A loop histidine, approached by three antibody side chains at once, marked the binding site on this target, a ChrR-like cupin domain-containing protein from the Terrabacteria group. Nearby strands offered a hydrophobic patch bordered by charged residues.

Target sequence: MAYRYILDLQQEATIQAKEVVSRLLHREGGVRTRIFAFDAGQELAAHSAAHPAILQVLSGQGRLTLGEAKPGTWVHMPAGLVHAIRAESPLTLLLISLPKE

Starting antibody Fv: VH: QVQLVQSGAEVKKPGSSVKVSCKASGGNFDNYIYSWVRQAPGQGLEYLGYIISLHVKENYNEKFKGRVTITADKSTSTAYMELSSLRSEDTAVYYCARHLFVKSPDHPYENVWGQGTMVTVSS VL: DVVMTQSPLSLPVTLGQPASISCRSSQSLIYQGVETEFNWFQQRPGQSPRRLIYKISNRDSGVPDRFSGSGSGTDFTLKISRVEAEDVGVYYCMQYNRAAYTFGQGTKLEIK

The two are predicted to dock like this:
Amino acid sequence: MAYRYILDLQQEATIQAKEVVSRLLHREGGVRTRIFAFDAGQELAAHSAAHPAILQVLSGQGRLTLGEAKPGTWVHMPAGLVHAIRAESPLTLLLISLPKE
Amino acid sequence: QVQLVQSGAEVKKPGSSVKVSCKASGGNFDNYIYSWVRQAPGQGLEYLGYIISLHVKENYNEKFKGRVTITADKSTSTAYMELSSLRSEDTAVYYCARHLFVKSPDHPYENVWGQGTMVTVSS
Amino acid sequence: DVVMTQSPLSLPVTLGQPASISCRSSQSLIYQGVETEFNWFQQRPGQSPRRLIYKISNRDSGVPDRFSGSGSGTDFTLKISRVEAEDVGVYYCMQYNRAAYTFGQGTKLEIK
């Protein structure tokens, strides 16, 4: 029996110039946890997913489809929701993909 | 310019599967959505699905759910589409296409199509 | 599921004359906080499709300025101000604001 322990999420991803990078942190039971690091000015185009997800902003400033993104912003996205993400500063966020409902 | 080069034409029997490859040159593979579209002879374009390599996210046309599998191999910059339980109605040219997913001021919108792969299903 | 309906399906045009192609979606493509992802593609005889217009009205790189796109919500239009011989082919509208990509059925442009 094992658990996944990460003391500091912000150590798991490094901002890379003019890029968006992601890293899978954990996968179990149909749940996938990824961290994303955006350089300022990077944007993910509008898209949707078959799985619901939780998005948590860890650091930086940006804009989500539904509003401002800043440290502490938490979003539940149902399956099929069209969304986009734009970093206005270097931005780090956590994405937790959930099992289909 | 960026190129998408697809695998060669295939002739298949009903009930079998086909796997078409799409090798990308140019750009960071993770910055794009790779879509698959087919065109039956004399017909219009029909969407099959896509994959986003950056966070391994797939989406499929409901019509093909259960028969189509789209994958990507970042180490070879190659996207794949596999269609199973083939029928004569699946005879078509299969295209991969990519468009920009990770945008920035330095990377304007970009859309590129492969040359197409003819898949013929006959008994 | 969003259905994209093009009109006309066949469009014979005299060289040098304008052409107009209509595309209507079964659902509004306006979505809060997201730019409408509506595109026009051209497929010349024997070739792969090529994007002409993205996000309703923006010409892709290398597309002549005689092509223009417009529209909002459910109604979209591609216009060619003066048709040239190289414009022969099939034109498709496409959207992807609603989970899956969907294409119109195509408009075949021919020279009379």
């Amino acid at each position: 029996m094992a658990y996944r322990y990460i003391l500091d999420l912000q150590q798991e991803a490094t901002i890379q110039a003019k890029e968006v990078v992601s890293r899978l942190l954990h996968r179990e039971g149909g749940v996938r946890t990824r961290i994303f690091a955006f350089d300022a000015g990077q944007e993910l185009a509008a898209h949707s997913a078959a799985h619901p997800a939780i998005l948590q902003v860890l650091s930086g400033q940006g804009r989500l489809t539904l509003g401002e993104a800043k440290p502490g912003t938490w979003v539940h996205m149902p399956a099929g929701l069209v969304h986009a993400i734009r970093a206005e500063s270097p931005l780090t966020l956590l994405l937790i993909s959930l099992p289909k409902e | 310019q960026v190129q998408l080069v697809q695998s060669g034409a295939e002739v298949k029997k009903p009930g079998s599967s086909v796997k078409v490859s799409c090798k990308a040159s140019g750009g960071n593979f993770d910055n794009y959505i790779y879509s698959w579209v087919r065109q039956a002879p004399g017909q219009g374009l029909e969407y099959l699905g896509y994959i986003i390599s950056l966070h391994v996210k797939e989406n499929y046309n409901e019509k093909f759910k259960g028969r189509v599998t789209i994958t990507a191999d970042k180490s070879t910059s190659t996207a794949y589409m596999e269609l199973s339980s083939l029928r004569s109605e699946d005879t078509a040219v299969y295209y991969c296409a990519r468009h920009l997913f990770v945008k920035s001021p330095d990377h304007p919108y970009e859309n590129v199509w492969g040359q197409g792969t003819m898949v013929t299903v006959s008994s | 599921d969003v259905v994209m309906t093009q009109s006309p399906l066949s469009l014979p045009v005299t060289l040098g004359q304008p052409a107009s192609i209509s595309c209507r979606s079964s659902q509004s493509l306006i979505y809060q906080g997201v730019e409408t992802e509506f595109n026009w593609f051209q497929q010349r005889p024997g070739q792969s499709p090529r994007r002409l217009i993205y996000k309703i009205s923006n010409r892709d790189s290398g597309v002549p300025d005689r092509f223009s796109g417009s529209g909002s919500g459910t109604d979209f239009t591609l216009k060619i101000s003066r048709v040239e011989a190289e414009d022969v082919g099939v034109y498709y509208c496409m959207q992807y604001n609603r989970a899956a990509y969907t294409f119109g059925q195509g408009t075949k442009l021919e020279i009379k």

Binder residues are labelled HC (heavy chain) or LC (light chain) and numbered sequentially along each chain; unlabelled residues belong to the target. The histidine, His47, met HC Ile52, HC Lys57 and HC Phe101. All structures and binding effects here were computed, not measured.

## Variant 1: HC 107 and LC 98

HC histidine 107 to arginine was paired with LC arginine 98 to glycine, in the two CDR3 loops. The old residues only grazed Lys18 and Val82, respectively. The predicted effect on binding was strongly favorable, and this variant replaced the start as the current lead.

HC Arg107 formed a salt bridge with Glu19 and hydrogen bonds to Gln42 and the Lys18 backbone, while LC Gly98 bonded to Ser48 through its main chain. Arginine's reach and glycine's small size may both have helped.

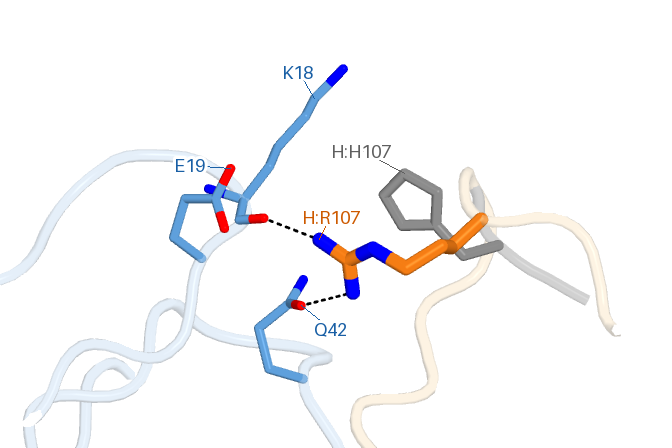
HC histidine 107 to arginine, with the old side chain gray, the new one orange, and target Lys18, Glu19 and Gln42 blue. Only one of the repeated predictions is pictured each time, with dashes for its possible hydrogen bonds; the text counts only contacts that most of the models share.

## Variant 2: HC 54 and 102

HC leucine 54 to aspartate came with HC valine 102 to leucine. Both old residues lay against Val20, and HC Leu54 also met Ser22 and Phe36. The variant was expected to bind far less tightly than the current lead.

HC Asp54 traded its contacts for a salt bridge with Arg34, while HC Leu102 kept Val20 and added Leu44. The charge pair probably could not repay the lost hydrophobic packing.

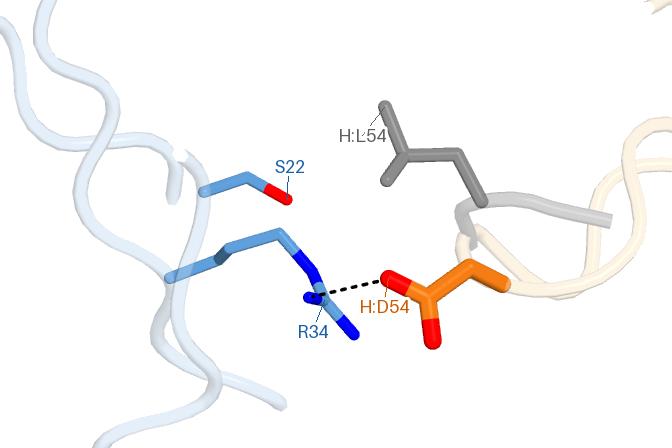
HC leucine 54 to aspartate near target Ser22 and Arg34, with the old binder laid onto the new pose.

## Variant 3: HC 101 and 103

CDR-H3 received HC phenylalanine 101 to glutamine and HC lysine 103 to tyrosine. The phenylalanine had rested on Leu44, Ala45 and His47, and the lysine had paired with Glu43; their backbones bonded to those of Ala45 and Glu43. With both applied, binding was predicted to fall steeply.

The complex could not be modelled reliably, so lost ring packing and charge pairing remained only a plausible explanation.

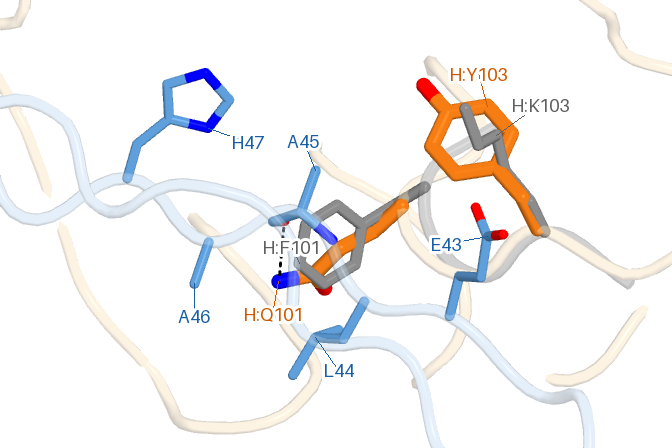
HC phenylalanine 101 to glutamine and HC lysine 103 to tyrosine, beside target Glu43 through His47.

## Variant 4: LC 96

LC tyrosine 96 to phenylalanine altered a CDR-L3 residue that hydrogen-bonded to the Ala46 backbone. When assessed computationally, the binder performed like the current lead, which was retained.

Without the hydroxyl, the ring merely brushed Ala46. The bond apparently contributed little, as can happen when water is an equally good partner.

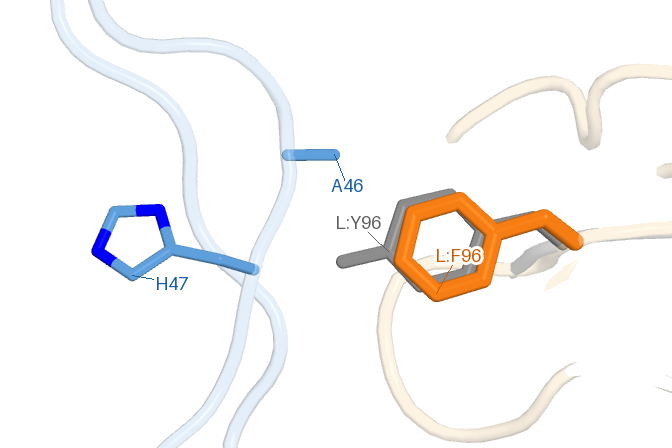
LC tyrosine 96 to phenylalanine, beside target Ala46 and His47.

## Variant 5: HC 55 and 101

HC histidine 55 to valine accompanied HC phenylalanine 101 to tryptophan. The histidine had touched Phe36 and bonded to His47, on which the phenylalanine also rested. Carrying both, the design was predicted to be a weaker binder than the current lead.

HC Val55 kept only Phe36. HC Trp101 preserved the ring contacts and added a bond to the Ala45 backbone, but HC Ile52 left His47 and HC Lys103 lost its salt bridge. The larger ring may have displaced its neighbors.

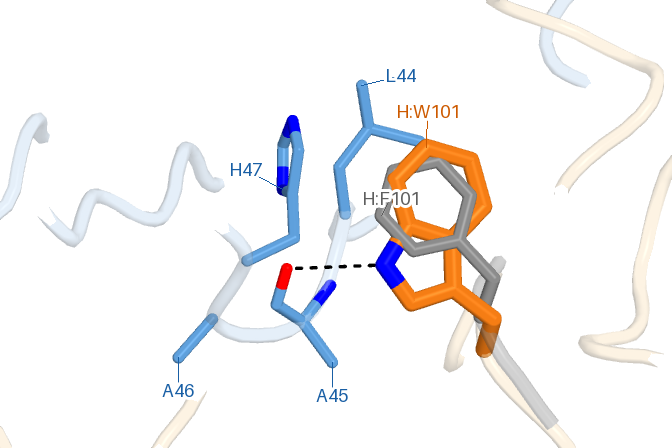
HC phenylalanine 101 to tryptophan, beside target Leu44 through His47.

## Variant 6: HC 100

HC leucine 100 to tyrosine changed a CDR-H3 residue in marginal contact with Ala45. The computed effect on binding was severely detrimental.

Tyrosine made equally slight contact, so the interface did not explain the result. Crowding within the antibody was one possibility.

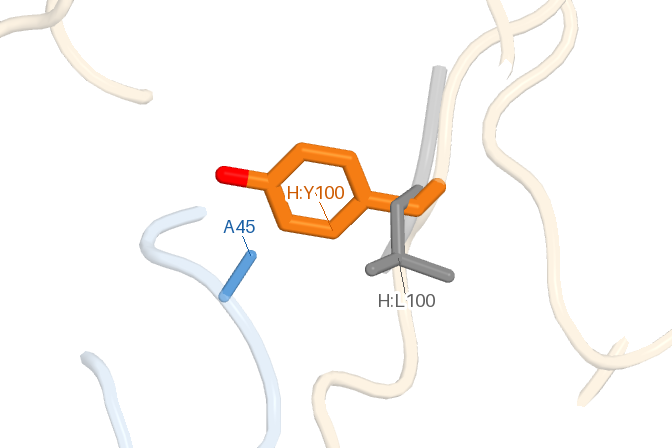
HC leucine 100 to tyrosine, beside target Ala45.

## Variant 7: HC 59 and 101

HC asparagine 59 to serine and HC phenylalanine 101 to isoleucine replaced a hydrogen-bond partner of Ser48 and the ring against Leu44, Ala45 and His47. The variant was expected to bind much less tightly than the current lead.

HC Ser59 scarcely reached Ser48, HC Ile101 lost His47, and the salt bridge to Glu43 disappeared. Both replacements were probably too short for their partners.

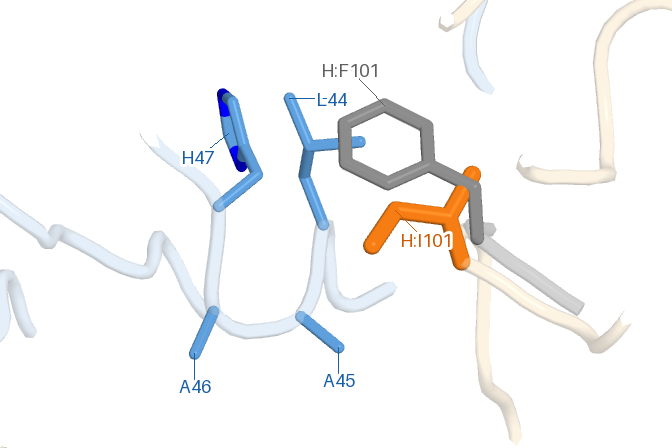
HC phenylalanine 101 to isoleucine, beside target Leu44 through His47.

## Variant 8: HC 50 and 101

HC tyrosine 50 to aspartate was combined with HC phenylalanine 101 to arginine. The tyrosine had bonded to the Ser48 backbone, next to the phenylalanine's contact with His47. With these substitutions applied, modelled binding dropped sharply.

HC Asp50 found no lasting partner, and HC Arg101 held Leu44 and the Ala45 backbone but missed His47. Charged groups seemed poor substitutes for aromatic rings along this largely uncharged stretch.

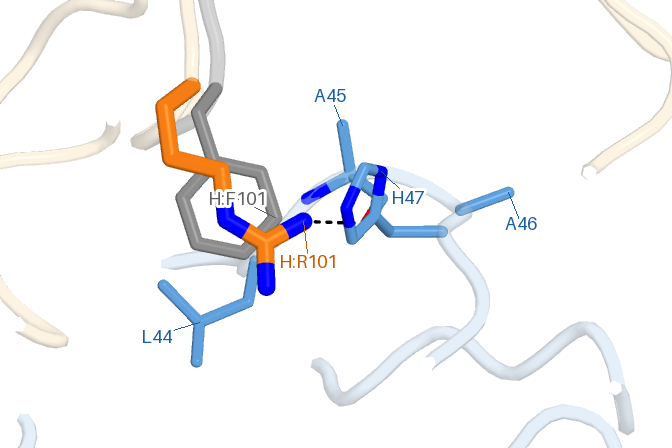
HC phenylalanine 101 to arginine, beside target Leu44 through His47.

## Variant 9: HC 104 and LC 33

HC serine 104 to glutamine and LC glycine 33 to histidine enlarged two peripheral residues, the first skimming Gly41 and Gln42, the second Thr65. On assessment, predicted binding matched that of the current lead, and neither was kept.

HC Gln104 gained a hydrogen bond to Gln42 as HC Arg107 lost its own, suggesting an even exchange. LC His33 still hardly met Thr65.

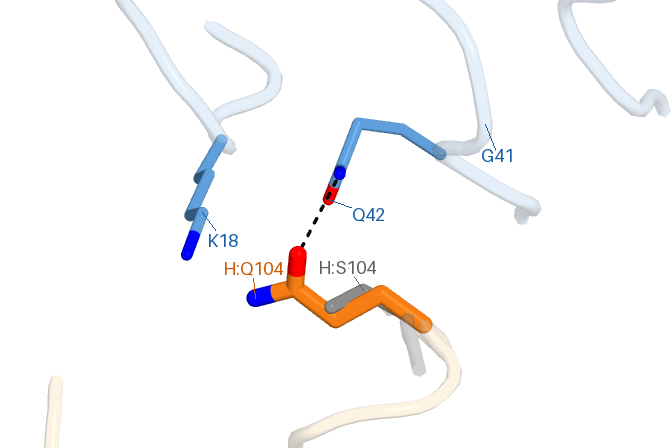
HC serine 104 to glutamine, beside target Lys18, Gly41 and Gln42.

## Variant 10: HC 103 and 106

HC lysine 103 to leucine and HC aspartate 106 to proline replaced the salt-bridge partners of Glu43 and Lys18, respectively. Carrying this pair, the design was computed to be a far weaker binder than the current lead.

No dependable binding geometry emerged. Removing two complementary charges was a likely cause, and proline may also have distorted CDR-H3.

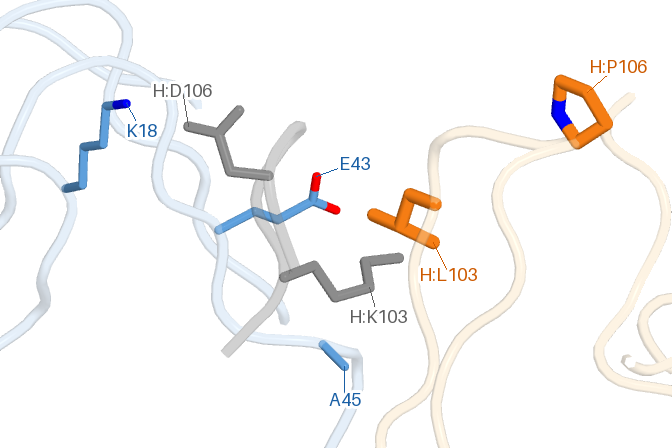
HC lysine 103 to leucine and HC aspartate 106 to proline, laid onto the earlier design's pose beside target Lys18, Glu43 and Ala45.

## Variant 11: HC 56

HC valine 56 to aspartate changed a CDR-H2 residue lying just within reach of Arg32 and Arg34. The predicted effect on binding was favorable, and the variant became the current lead.

HC Asp56 formed a salt bridge with Arg34 and a main-chain hydrogen bond to Arg32, while HC Lys57 engaged His47. Unlike aspartate at HC 54, it reached the arginines from a position with little packing to lose, which probably explained the difference.

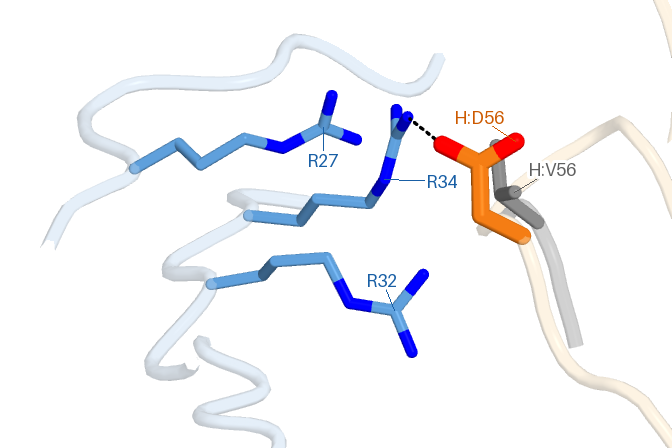
HC valine 56 to aspartate, beside target Arg27, Arg32 and Arg34.

## Variant 12: HC 55 and LC 32

HC histidine 55 to valine was joined by LC glutamine 32 to phenylalanine. The histidine had contacted Arg34, Phe36 and His47, and the glutamine had bonded to the Val82 backbone. The variant was expected to bind about as well as the current lead, which stayed unchanged.

HC Val55 rested on Phe36, and LC Phe32 on Thr65 and Ala84. New packing, with a salt bridge from HC Asp56 to Arg32, may have balanced the lost hydrogen bonds.

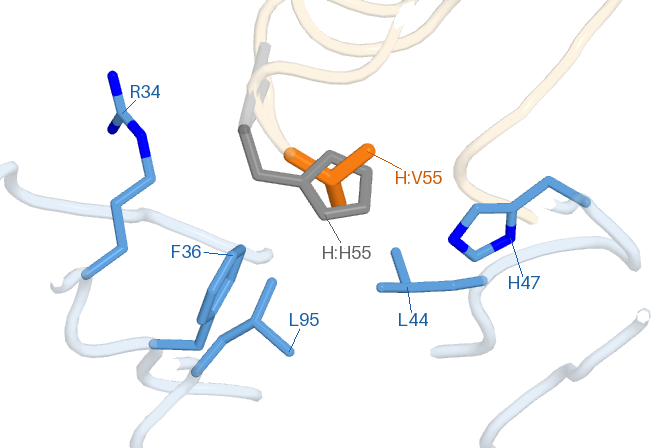
HC histidine 55 to valine, among target Arg34, Phe36, Leu44, His47 and Leu95.

## Variant 13: HC 55 and 57

HC histidine 55 to valine was next paired with HC lysine 57 to valine. Both old residues had hydrogen-bonded to His47, and the lysine also contacted Ala49 and His83. With both applied, predicted binding rose, making this the current lead.

HC Val55 lay against Phe36 and HC Val57 against Ala49, while HC Asp56 between them paired with both Arg32 and Arg34. Removing the adjacent positive charge may have favored that pairing, although neither substitution was tested alone.

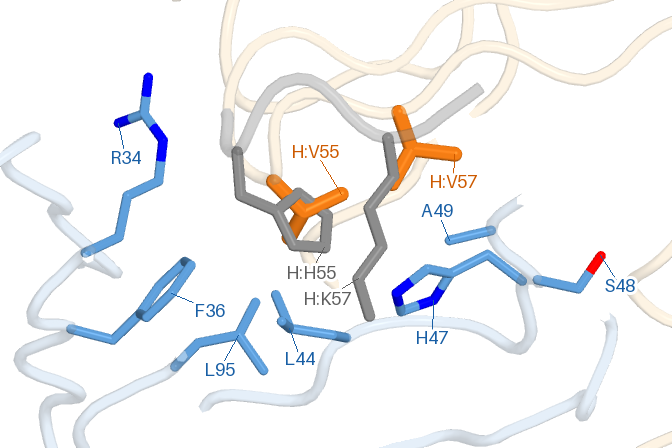
HC lysine 57 to valine and HC histidine 55 to valine, with target residues including Arg34, Phe36, His47 and Ala49.

## Variant 14: HC 54 and 55

HC leucine 54 to tyrosine and HC valine 55 to tryptophan enlarged the residues covering Val20, Ser22 and Phe36. Assessed by computation, the binder fell far short of the current lead.

HC Trp55 spread across Val20, Ser22, Phe36 and Leu44, but HC Tyr54 left Val20 and HC Asp56 lost its packing against Arg34. Two large rings may have overfilled the patch.

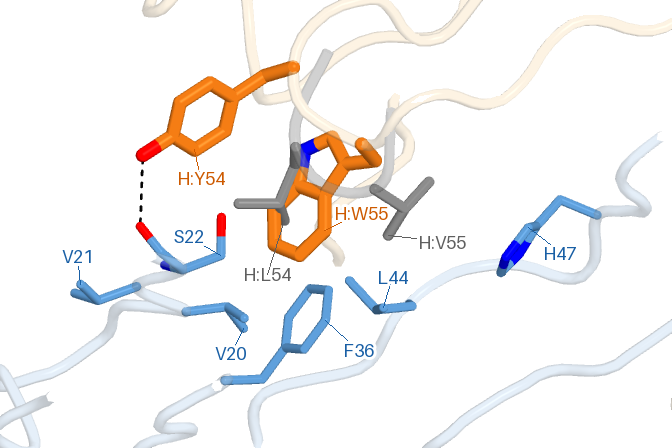
HC leucine 54 to tyrosine and HC valine 55 to tryptophan, with target residues including Val20, Ser22, Phe36 and Leu44.

## Variant 15: HC 52 and 103

HC isoleucine 52 to leucine came with HC lysine 103 to tyrosine. The isoleucine had touched His47, and the lysine Glu43 and Ala45. Carrying both, the design was a weaker predicted binder than the current lead.

Both replacements kept those contacts, which left the result largely unexplained. HC Tyr50 did lose its bond to Ser48, and removing a positive charge near Glu43 may have mattered.

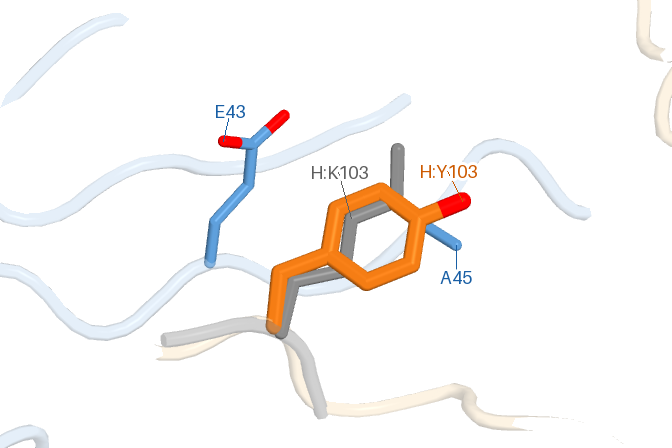
HC lysine 103 to tyrosine, beside target Glu43 and Ala45.

## Variant 16: HC 59 and 101

HC asparagine 59 to histidine and HC phenylalanine 101 to tryptophan changed the partners of Ser48 and of Leu44, Ala45 and His47, respectively. The modelled effect on binding was detrimental.

HC His59 made no stable contact, and HC Tyr50 also released Ser48. HC Trp101 again added a bond to Ala45 while HC Ile52 left His47, consistent with crowding by the larger ring.

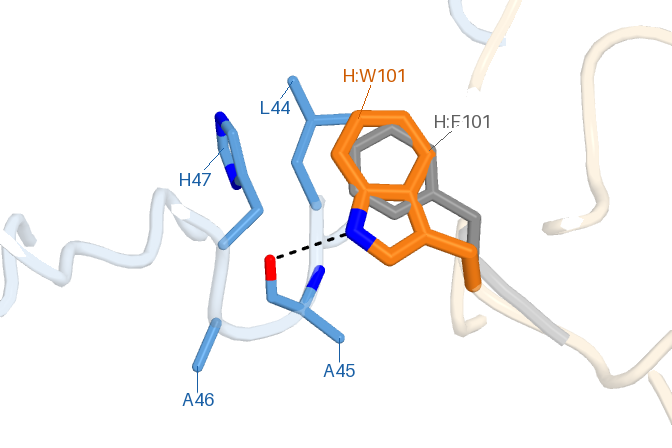
HC phenylalanine 101 to tryptophan, with target Leu44, Ala45, Ala46 and His47.

## Variant 17: HC 28 and 101

HC asparagine 28 to glutamate, at a glancing CDR-H1 contact with Glu19, accompanied HC phenylalanine 101 to arginine, at the ring against Leu44, Ala45 and His47. The variant was expected to bind far less tightly than the current lead.

HC Glu28 had no consistent partner, and HC Arg101 only brushed Ala45. Lost aromatic packing was the likelier cause, though repulsion from Glu19 could have contributed.

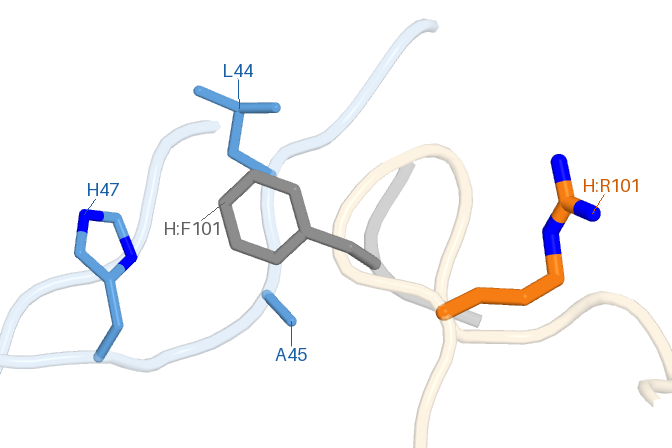
HC phenylalanine 101 to arginine, beside target Leu44, Ala45 and His47.

## What the target favored

Variant 13 was the best overall, with a confidently modelled interface and far better predicted binding than the start. It carried HC Val55, HC Asp56, HC Val57, HC Arg107 and LC Gly98.

Final sequence: VH: QVQLVQSGAEVKKPGSSVKVSCKASGGNFDNYIYSWVRQAPGQGLEYLGYIISLVDVENYNEKFKGRVTITADKSTSTAYMELSSLRSEDTAVYYCARHLFVKSPDRPYENVWGQGTMVTVSS VL: DVVMTQSPLSLPVTLGQPASISCRSSQSLIYQGVETEFNWFQQRPGQSPRRLIYKISNRDSGVPDRFSGSGSGTDFTLKISRVEAEDVGVYYCMQYNGAAYTFGQGTKLEIK

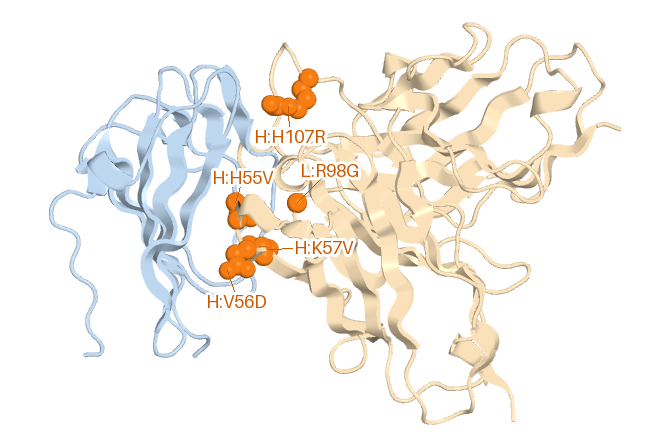
The final complex, with the target pale blue, the binder pale orange, and side chains that differ from the start as orange spheres.

The predictions favored a CDR-H3 that bonded to the backbone of Glu43 and Ala45 and set HC Phe101 against Leu44 and His47. Every variant replacing that ring fared worse, although each carried a second substitution. Around it, the preferred charges complemented the target: HC Lys103 near Glu43, HC Asp106 at Lys18, HC Arg107 at Glu19, and HC Asp56 at Arg32 and Arg34.

Modest aliphatic side chains at HC 52, 54, 55 and 57 suited His47, Val20, Phe36 and Ala49, while HC Tyr50, HC Asn59 and the LC Gly98 backbone supplied hydrogen bonds to Ser48. The predictions argued against tyrosine at HC 100, paired large rings at HC 54 and 55, and charges at HC 50, 54 or 101, even where these brought a new contact.